The target was a YokE-like PH domain-containing protein from Lactobacillales: MGLIVQHDEIISLLKKLDIYNGDELIIYVTLKVSQPLYVRMNYLNLDNYIVQGAWLAINDNDIKILPVNQLGKLIDDVSVICQDDIDDFSIKKNLLLYTISIADLKGSVVQFRVSSKVLGNKKHHEDFLKLLNKMR

The starting binder was a nanobody of 119 residues: DVQLVESGGGLVQAGGSLRLSCAASGFWFVWAYLYWGRQAPGKGREWVSGISGIDGRTAYASSVKGRFTISRDNAKNTLYLQMNNLKPEDTALYYCAKVLRGIGGKVYWGQGTQVTVSS

Predicted structure:
């Protein structure tokens, strides 16, 4: 067993919260530290936790953000951004990493770093490739 | 990076037809608000036709309504403009654009494809 969360755990949490659609692309991301704190908190409603990373579960209808704690465990507090509130979802390759940018209609932007592969989670790479193909 | 690449322009006689394509990449295509614009020599940019978000609603400038049809193929990340019954006044550089609707608004432009309508 790897130390990082597996896709089955993520799906189980989404099912527990009755928000699993079955077609989500699920990838691991980290927050870019250069972003203002208020921007990060607007997207990650986590007043009581220090958040360094999250899982994104993405389909055509919404983006679900599942933060992890300092031990890499899922926090039972999921944020959902519905497609009607999304102004932009884009990706840019920066040498060895990718940057995902999510903008809402109010002008707030959050940026995540994402690697093509995550040690101990092969499903991340599979879903990341599908994401790249959808956005190529 | 957001990229928009137009093609399908050319020289056509009045009354003819052309189909323009815009290949898009770097963003979630089905959520995007996209439009075609044009710019005649010495003139400002003119909005021609748009298609909105996931619901796909379309709109047209009065000067092209009934002659032009905007459409998209979400599987190919491609926006189209079918132009029928072309007139000399349709001569312009045609470009596709992606619009951010939020506060501050931003528009991403393609480089454009030339359409020339001879009389």
């Amino acid at each position: 067993m790897g130390l990082i969360v597996q896709h089955d755990e993520i799906i189980s949490l989404l099912k527990k919260l009755d928000i699993y659609n079955g077609d989500e692309l699920i990838i691991y991301v980290t927050l870019k530290v250069s972003q203002p704190l208020y921007v990060r908190m607007n997207y990650l409603n986590l007043d009581n936790y220090i958040v360094q990373g999250a899982w994104l579960a993405i389909n055509d209808n919404d983006i679900k953000i599942l933060p992890v704690n300092q031990l890499g465990k899922l926090i039972d507090d999921v944020s959902v951004i519905c497609q009607d509130d999304i102004d932009d979802f884009s990706i840019k390759k920066n040498l060895l990493l990718y940057t995902i940018s999510i903008a809402d209609l109010k002008g707030s932007v959050v940026q995540f770093r994402v690697s093509s592969k995550v040690l101990g989670n092969k499903k991340h790479h599979e879903d990341f490739l599908k994401l790249l193909n959808k956005m190529r | 990076d957001v990229q928009l690449v137009e093609s399908g322009g050319g020289l056509v006689q009045a009354g003819g037809s052309l189909r323009l394509s815009c290949a898009a990449s770097g963003f979630w295509f089905v959520w995007a608000y996209l439009y075609w614009g044009r710019q005649a020599p010495g003139k400002g940019r003119e909005w021609v036709s748009g298609i909105s978000g996931i619901d796909g609603r379309t709109a047209y400038a009065s000067s092209v309504k009934g002659r032009f049809t905007i459409s998209r193929d979400n599987a190919k990340n491609t926006l189209y403009l079918q132009m029928n019954n072309l007139k000399p006044e349709d001569t312009a550089l045609y470009y596709c654009a992606k619009v951010l609707r939020g506060i501050g608004g931003k528009v991403y432009w393609g480089q454009g494809t030339q359409v020339t309508v001879s009389s």

Residues are numbered sequentially along each chain, without an antibody numbering scheme. All structures were predicted, and every judgment of binding was computed from them rather than measured.

The site had two parts. In one, W28 and W31 of the binder's CDR1 loop lay against a largely hydrophobic patch that included target I58, I63, F89 and L131, while the loop's backbone paired with target F89 and I91. In the other, CDR3 covered the acidic target residues D87 and D88.

The first mutation was W to L at position 28, and predicted binding was about unchanged from the start. Leucine gave up contacts with target I58, N59 and D60 but kept the backbone hydrogen bond to F89 and the packing against F89, L131, K134 and M135. A smaller hydrophobic side chain apparently sufficed. Tryptophan was retained.

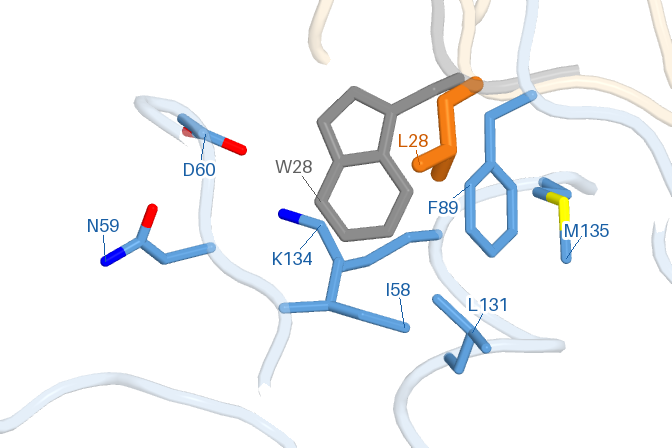
W to L at position 28, with the old side chain gray, the new one orange, and target I58, N59, D60, F89, L131, K134 and M135 blue. The close-ups each come from a single predicted structure, whose polar contacts are dashed; only those that persist from model to model count as bonds in the text.

Following I to K at position 54, in CDR2, the complex was predicted to be far more stable. Isoleucine had rested against target Q83, whereas lysine only grazed D84. A polar residue may suit this polar, acidic surface better, although so slight a contact did not explain the size of the gain. This variant became the current lead.

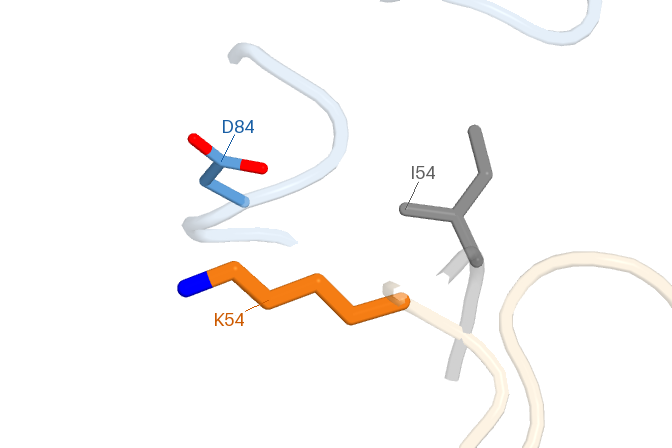
I to K at position 54 near target D84, with the old binder laid onto the new pose.

With K to Y at position 106, in CDR3, affinity was estimated to be close to that of the current lead. Neither side chain touched the target consistently. Elsewhere, binder G102 gained a backbone hydrogen bond to target G107, and binder L100 lost its packing against target D87. Lysine stayed.

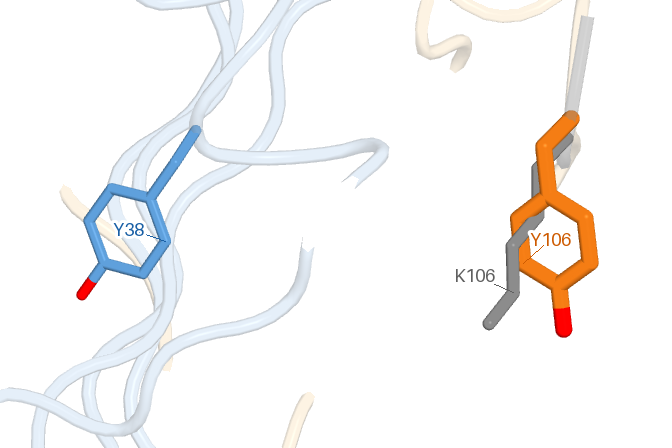
K to Y at position 106, shown with target Y38.

Introduced into CDR3, R to I at position 101 roughly conserved the predicted affinity. Arginine's initial salt bridge to target D87 was already absent in the current lead. Isoleucine preserved the backbone hydrogen bond to D87 and, along with binder Y33, lay against target L105. The positive charge thus seemed dispensable, but the mutation was not adopted.

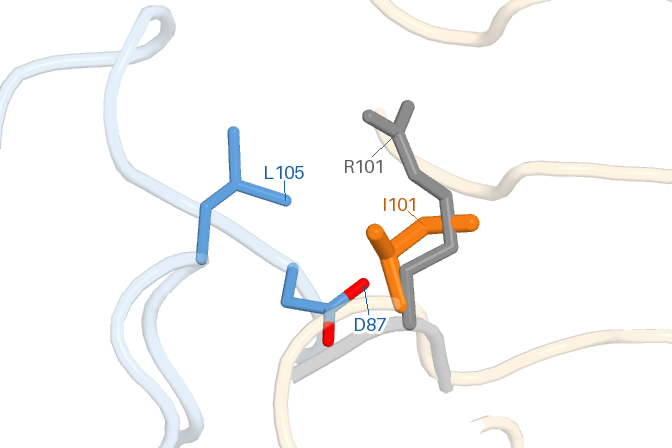
R to I at position 101 beside target D87 and L105.

Incorporating G to D at position 26, in CDR1, was predicted to boost affinity. Aspartate kept glycine's backbone hydrogen bonds to target I91 and M135 and added packing against I91. Binder N77 also came against target R136, while binder D1 lost a hydrogen bond to target K93. The added packing may have helped, as may a negative charge near these basic target residues. D26 joined K54 in the current lead.

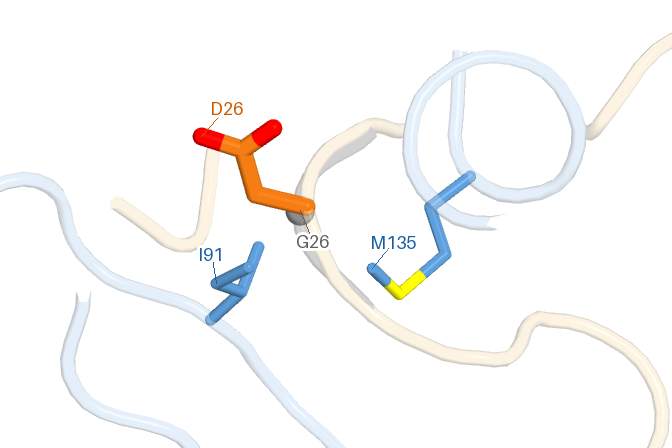
G to D at position 26 beside target I91 and M135.

The next mutation was R to E at position 101, and predicted binding was greatly weakened. The variant could not be placed reliably on the target, so its contacts were unknown. Since neutral isoleucine had been tolerated, repulsion from target D87 was a likelier cause than the loss of arginine. The mutation was discarded.

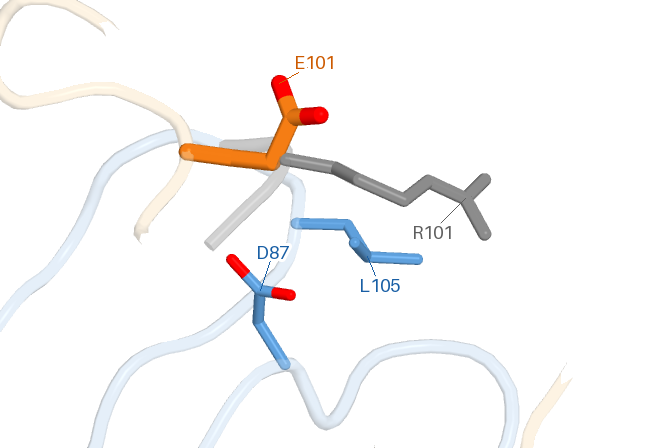
R to E at position 101 near target D87 and L105, with the variant laid onto the earlier design's pose.

Following K to H at position 54, the modelled complex was about as stable as that of the current lead. Where lysine had only brushed target D84, histidine lay against Q83 and D84 and hydrogen-bonded to the backbones of Q83 and I86. These extra contacts brought no clear advantage, suggesting that polarity mattered more than any particular bond. Lysine was kept.

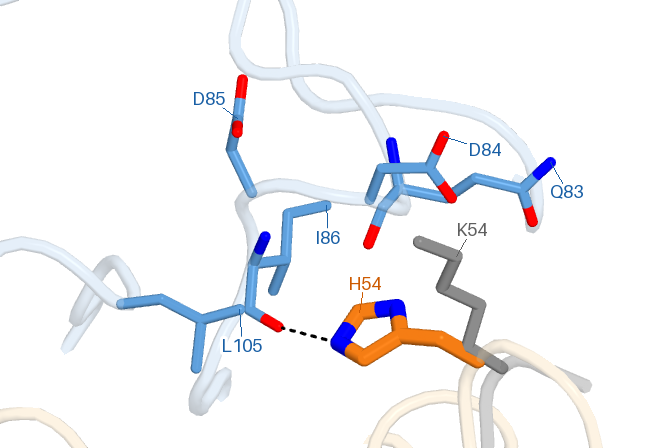
K to H at position 54 with target Q83, D84, D85, I86 and L105.

With D to R at position 26, affinity was estimated to be lower than that of the current lead. Both backbone hydrogen bonds survived, but the packing against target I91 disappeared, as did that of binder N77 against target R136. These were the contacts that had arrived with aspartate, which supported their importance, although the reversed charge could also have contributed. Aspartate remained.

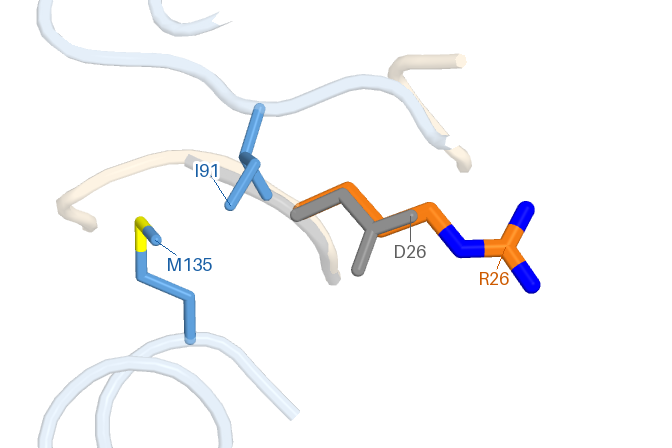
D to R at position 26 beside target I91 and M135.

Introduced into CDR3, G to Y at position 102 compromised the predicted affinity. Tyrosine lay against target G107, but glycine's backbone hydrogen bond to target D87 was lost, along with the contact between binder I103 and target V109. The loop probably had to shift to accommodate the ring. Glycine was retained.

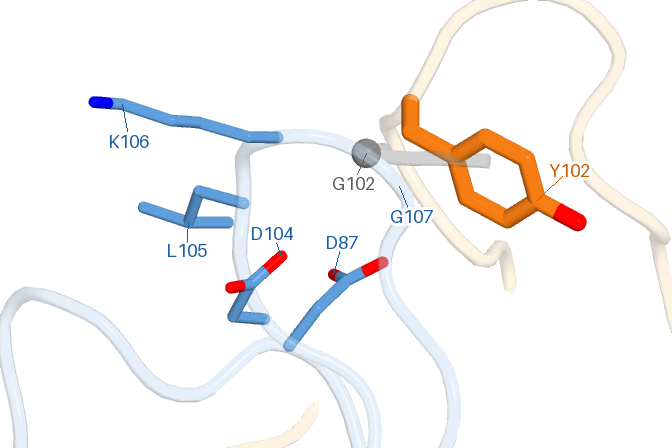
G to Y at position 102 with target D87, D104, L105, K106 and G107.

Incorporating R to K at position 101 was predicted to leave affinity essentially unaltered. Lysine reproduced both the backbone hydrogen bond to target D87 and the packing against L105, presumably because it shares arginine's long aliphatic stem. The current lead did not change.

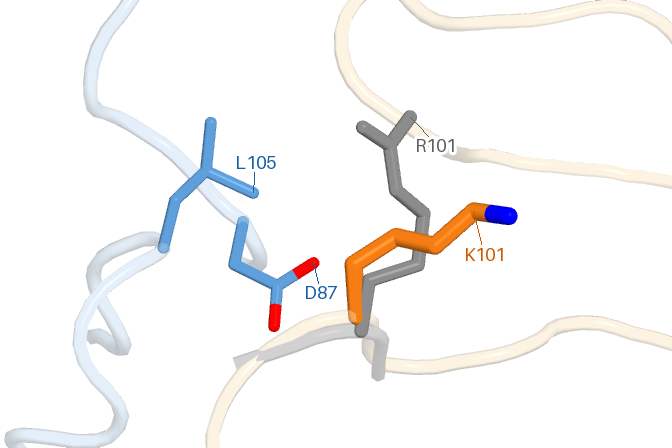
R to K at position 101 beside target D87 and L105.

The next step was L to N at position 100, in CDR3, and predicted binding was weakened. Leucine had spanned target D87 and D88, whereas asparagine reached only D88, and binder I103 lost its contact with target V109. Even charged residues offer carbon atoms to pack against, and leucine seemed to cover them better. It was kept.

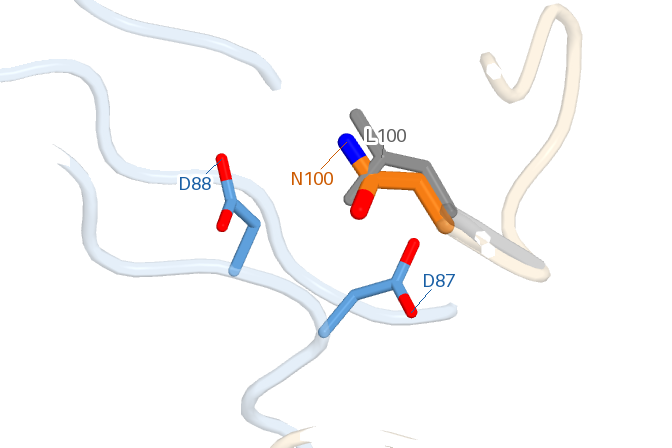
L to N at position 100 beside target D87 and D88.

Following I to Q at position 103, in CDR3, the complex was predicted to be more stable. Isoleucine had rested on target V109, while glutamine made only glancing contacts with target D87, A103 and V109. An amide may be better suited to a partly solvated position, but the contacts offered no clear explanation. Q103 was carried forward with D26 and K54.

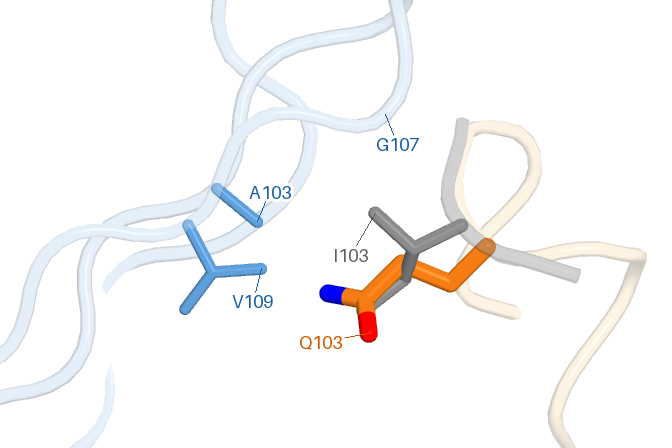
I to Q at position 103 with target A103, G107 and V109.

With L to K at position 100, affinity was estimated to be far below that of the current lead. Lysine kept contact with target D88 but lost D87, and a new contact between binder Q103 and target G107 did not compensate. No salt bridge formed at position 100 despite the neighboring acids, so fit appeared to matter more there than complementary charge. Leucine stayed.

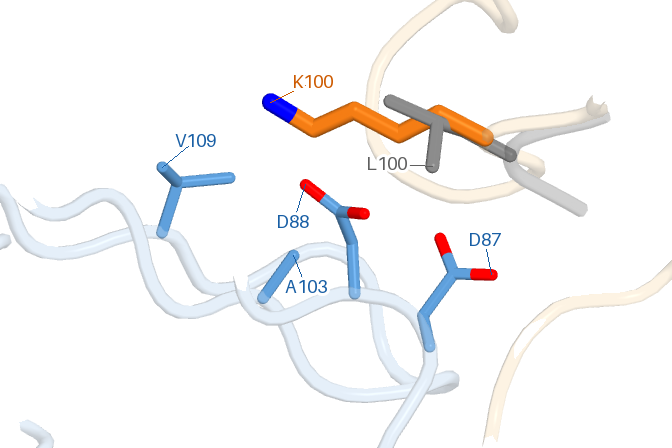
L to K at position 100 with target D87, D88, A103 and V109.

Introduced into the binder, G to L at position 102 severely compromised the predicted affinity. Leucine retained the backbone hydrogen bond to target D87 and reached L105. Binder R101 gained a salt bridge to target D87, while binder L100 lost its packing there. As with tyrosine, added bulk seemed to disturb neighboring residues, although the contacts did not account for so large a penalty. The mutation was dropped.

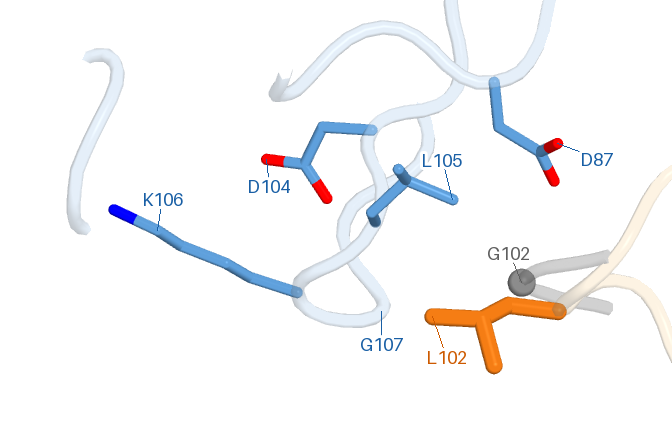
G to L at position 102 with target D87, D104, L105, K106 and G107.

Incorporating D to P at position 26 was predicted to reduce affinity sharply. The backbone hydrogen bond to target I91 persisted, but the one to M135 vanished, probably because proline has no amide hydrogen to donate. Packing against target I91 was also lost, and binder D1 no longer contacted target I91 or K92. Aspartate was retained.

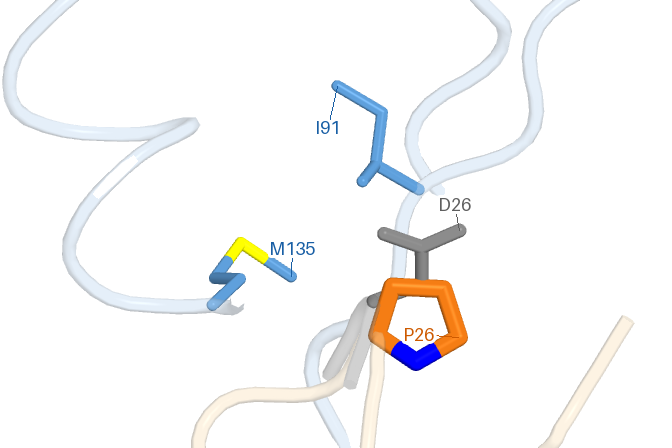
D to P at position 26 beside target I91 and M135.

The next mutation was L to G at position 100, and predicted binding was greatly weakened. Without a side chain, the residue only skimmed target D87 and no longer covered D88. Lost packing, seen also with asparagine and lysine, was the likely cause, perhaps compounded by a more flexible loop. Leucine remained.

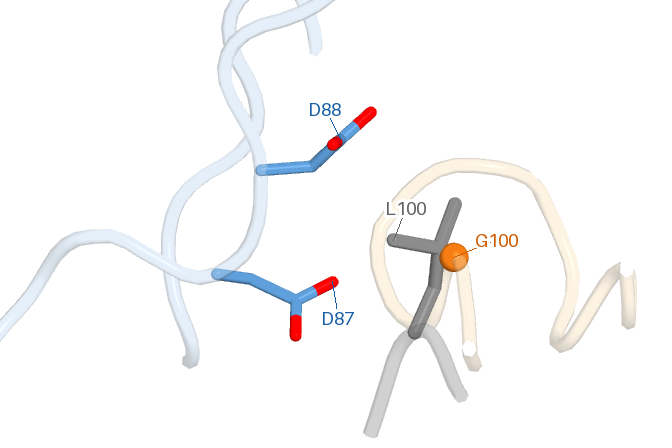
L to G at position 100 beside target D87 and D88.

The best design overall combined G to D at position 26, I to K at position 54 and I to Q at position 103. It was predicted to bind far better than the start, and in its confidently modelled interface K54 hydrogen-bonded to target N61 and lay against target Q83.

Its sequence was: DVQLVESGGGLVQAGGSLRLSCAASDFWFVWAYLYWGRQAPGKGREWVSGISGKDGRTAYASSVKGRFTISRDNAKNTLYLQMNNLKPEDTALYYCAKVLRGQGGKVYWGQGTQVTVSS

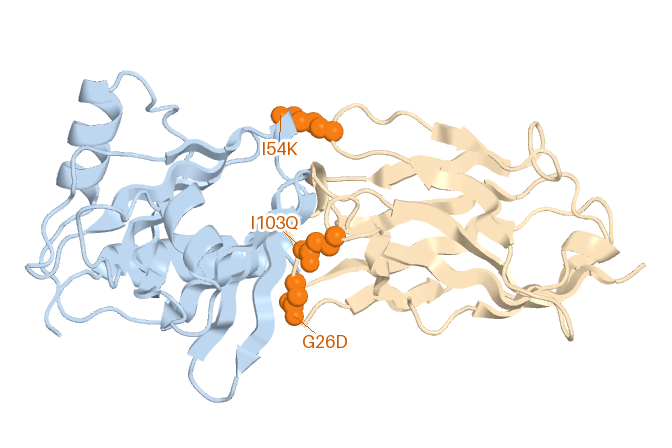
The whole final complex, with the target pale blue, the binder pale orange and the side chains that differ from the start as orange spheres.

Against this target, the predictions favored a CDR1 whose backbone bonded to target F89, I91 and M135, with hydrophobic side chains on the patch around F89. Tryptophan or leucine served at binder position 28, while W31 was never varied, nor was K98, which formed a salt bridge to target D88. Aspartate was preferred at binder position 26, lysine or histidine over isoleucine at 54, and glutamine over isoleucine at 103.

Over target D87 and D88, the predictions favored leucine at binder position 100 and glycine at 102, with arginine, lysine or isoleucine between them. They disfavored arginine or proline at 26, asparagine, lysine or glycine at 100, bulky side chains at 102 and, with less structural certainty, glutamate at 101.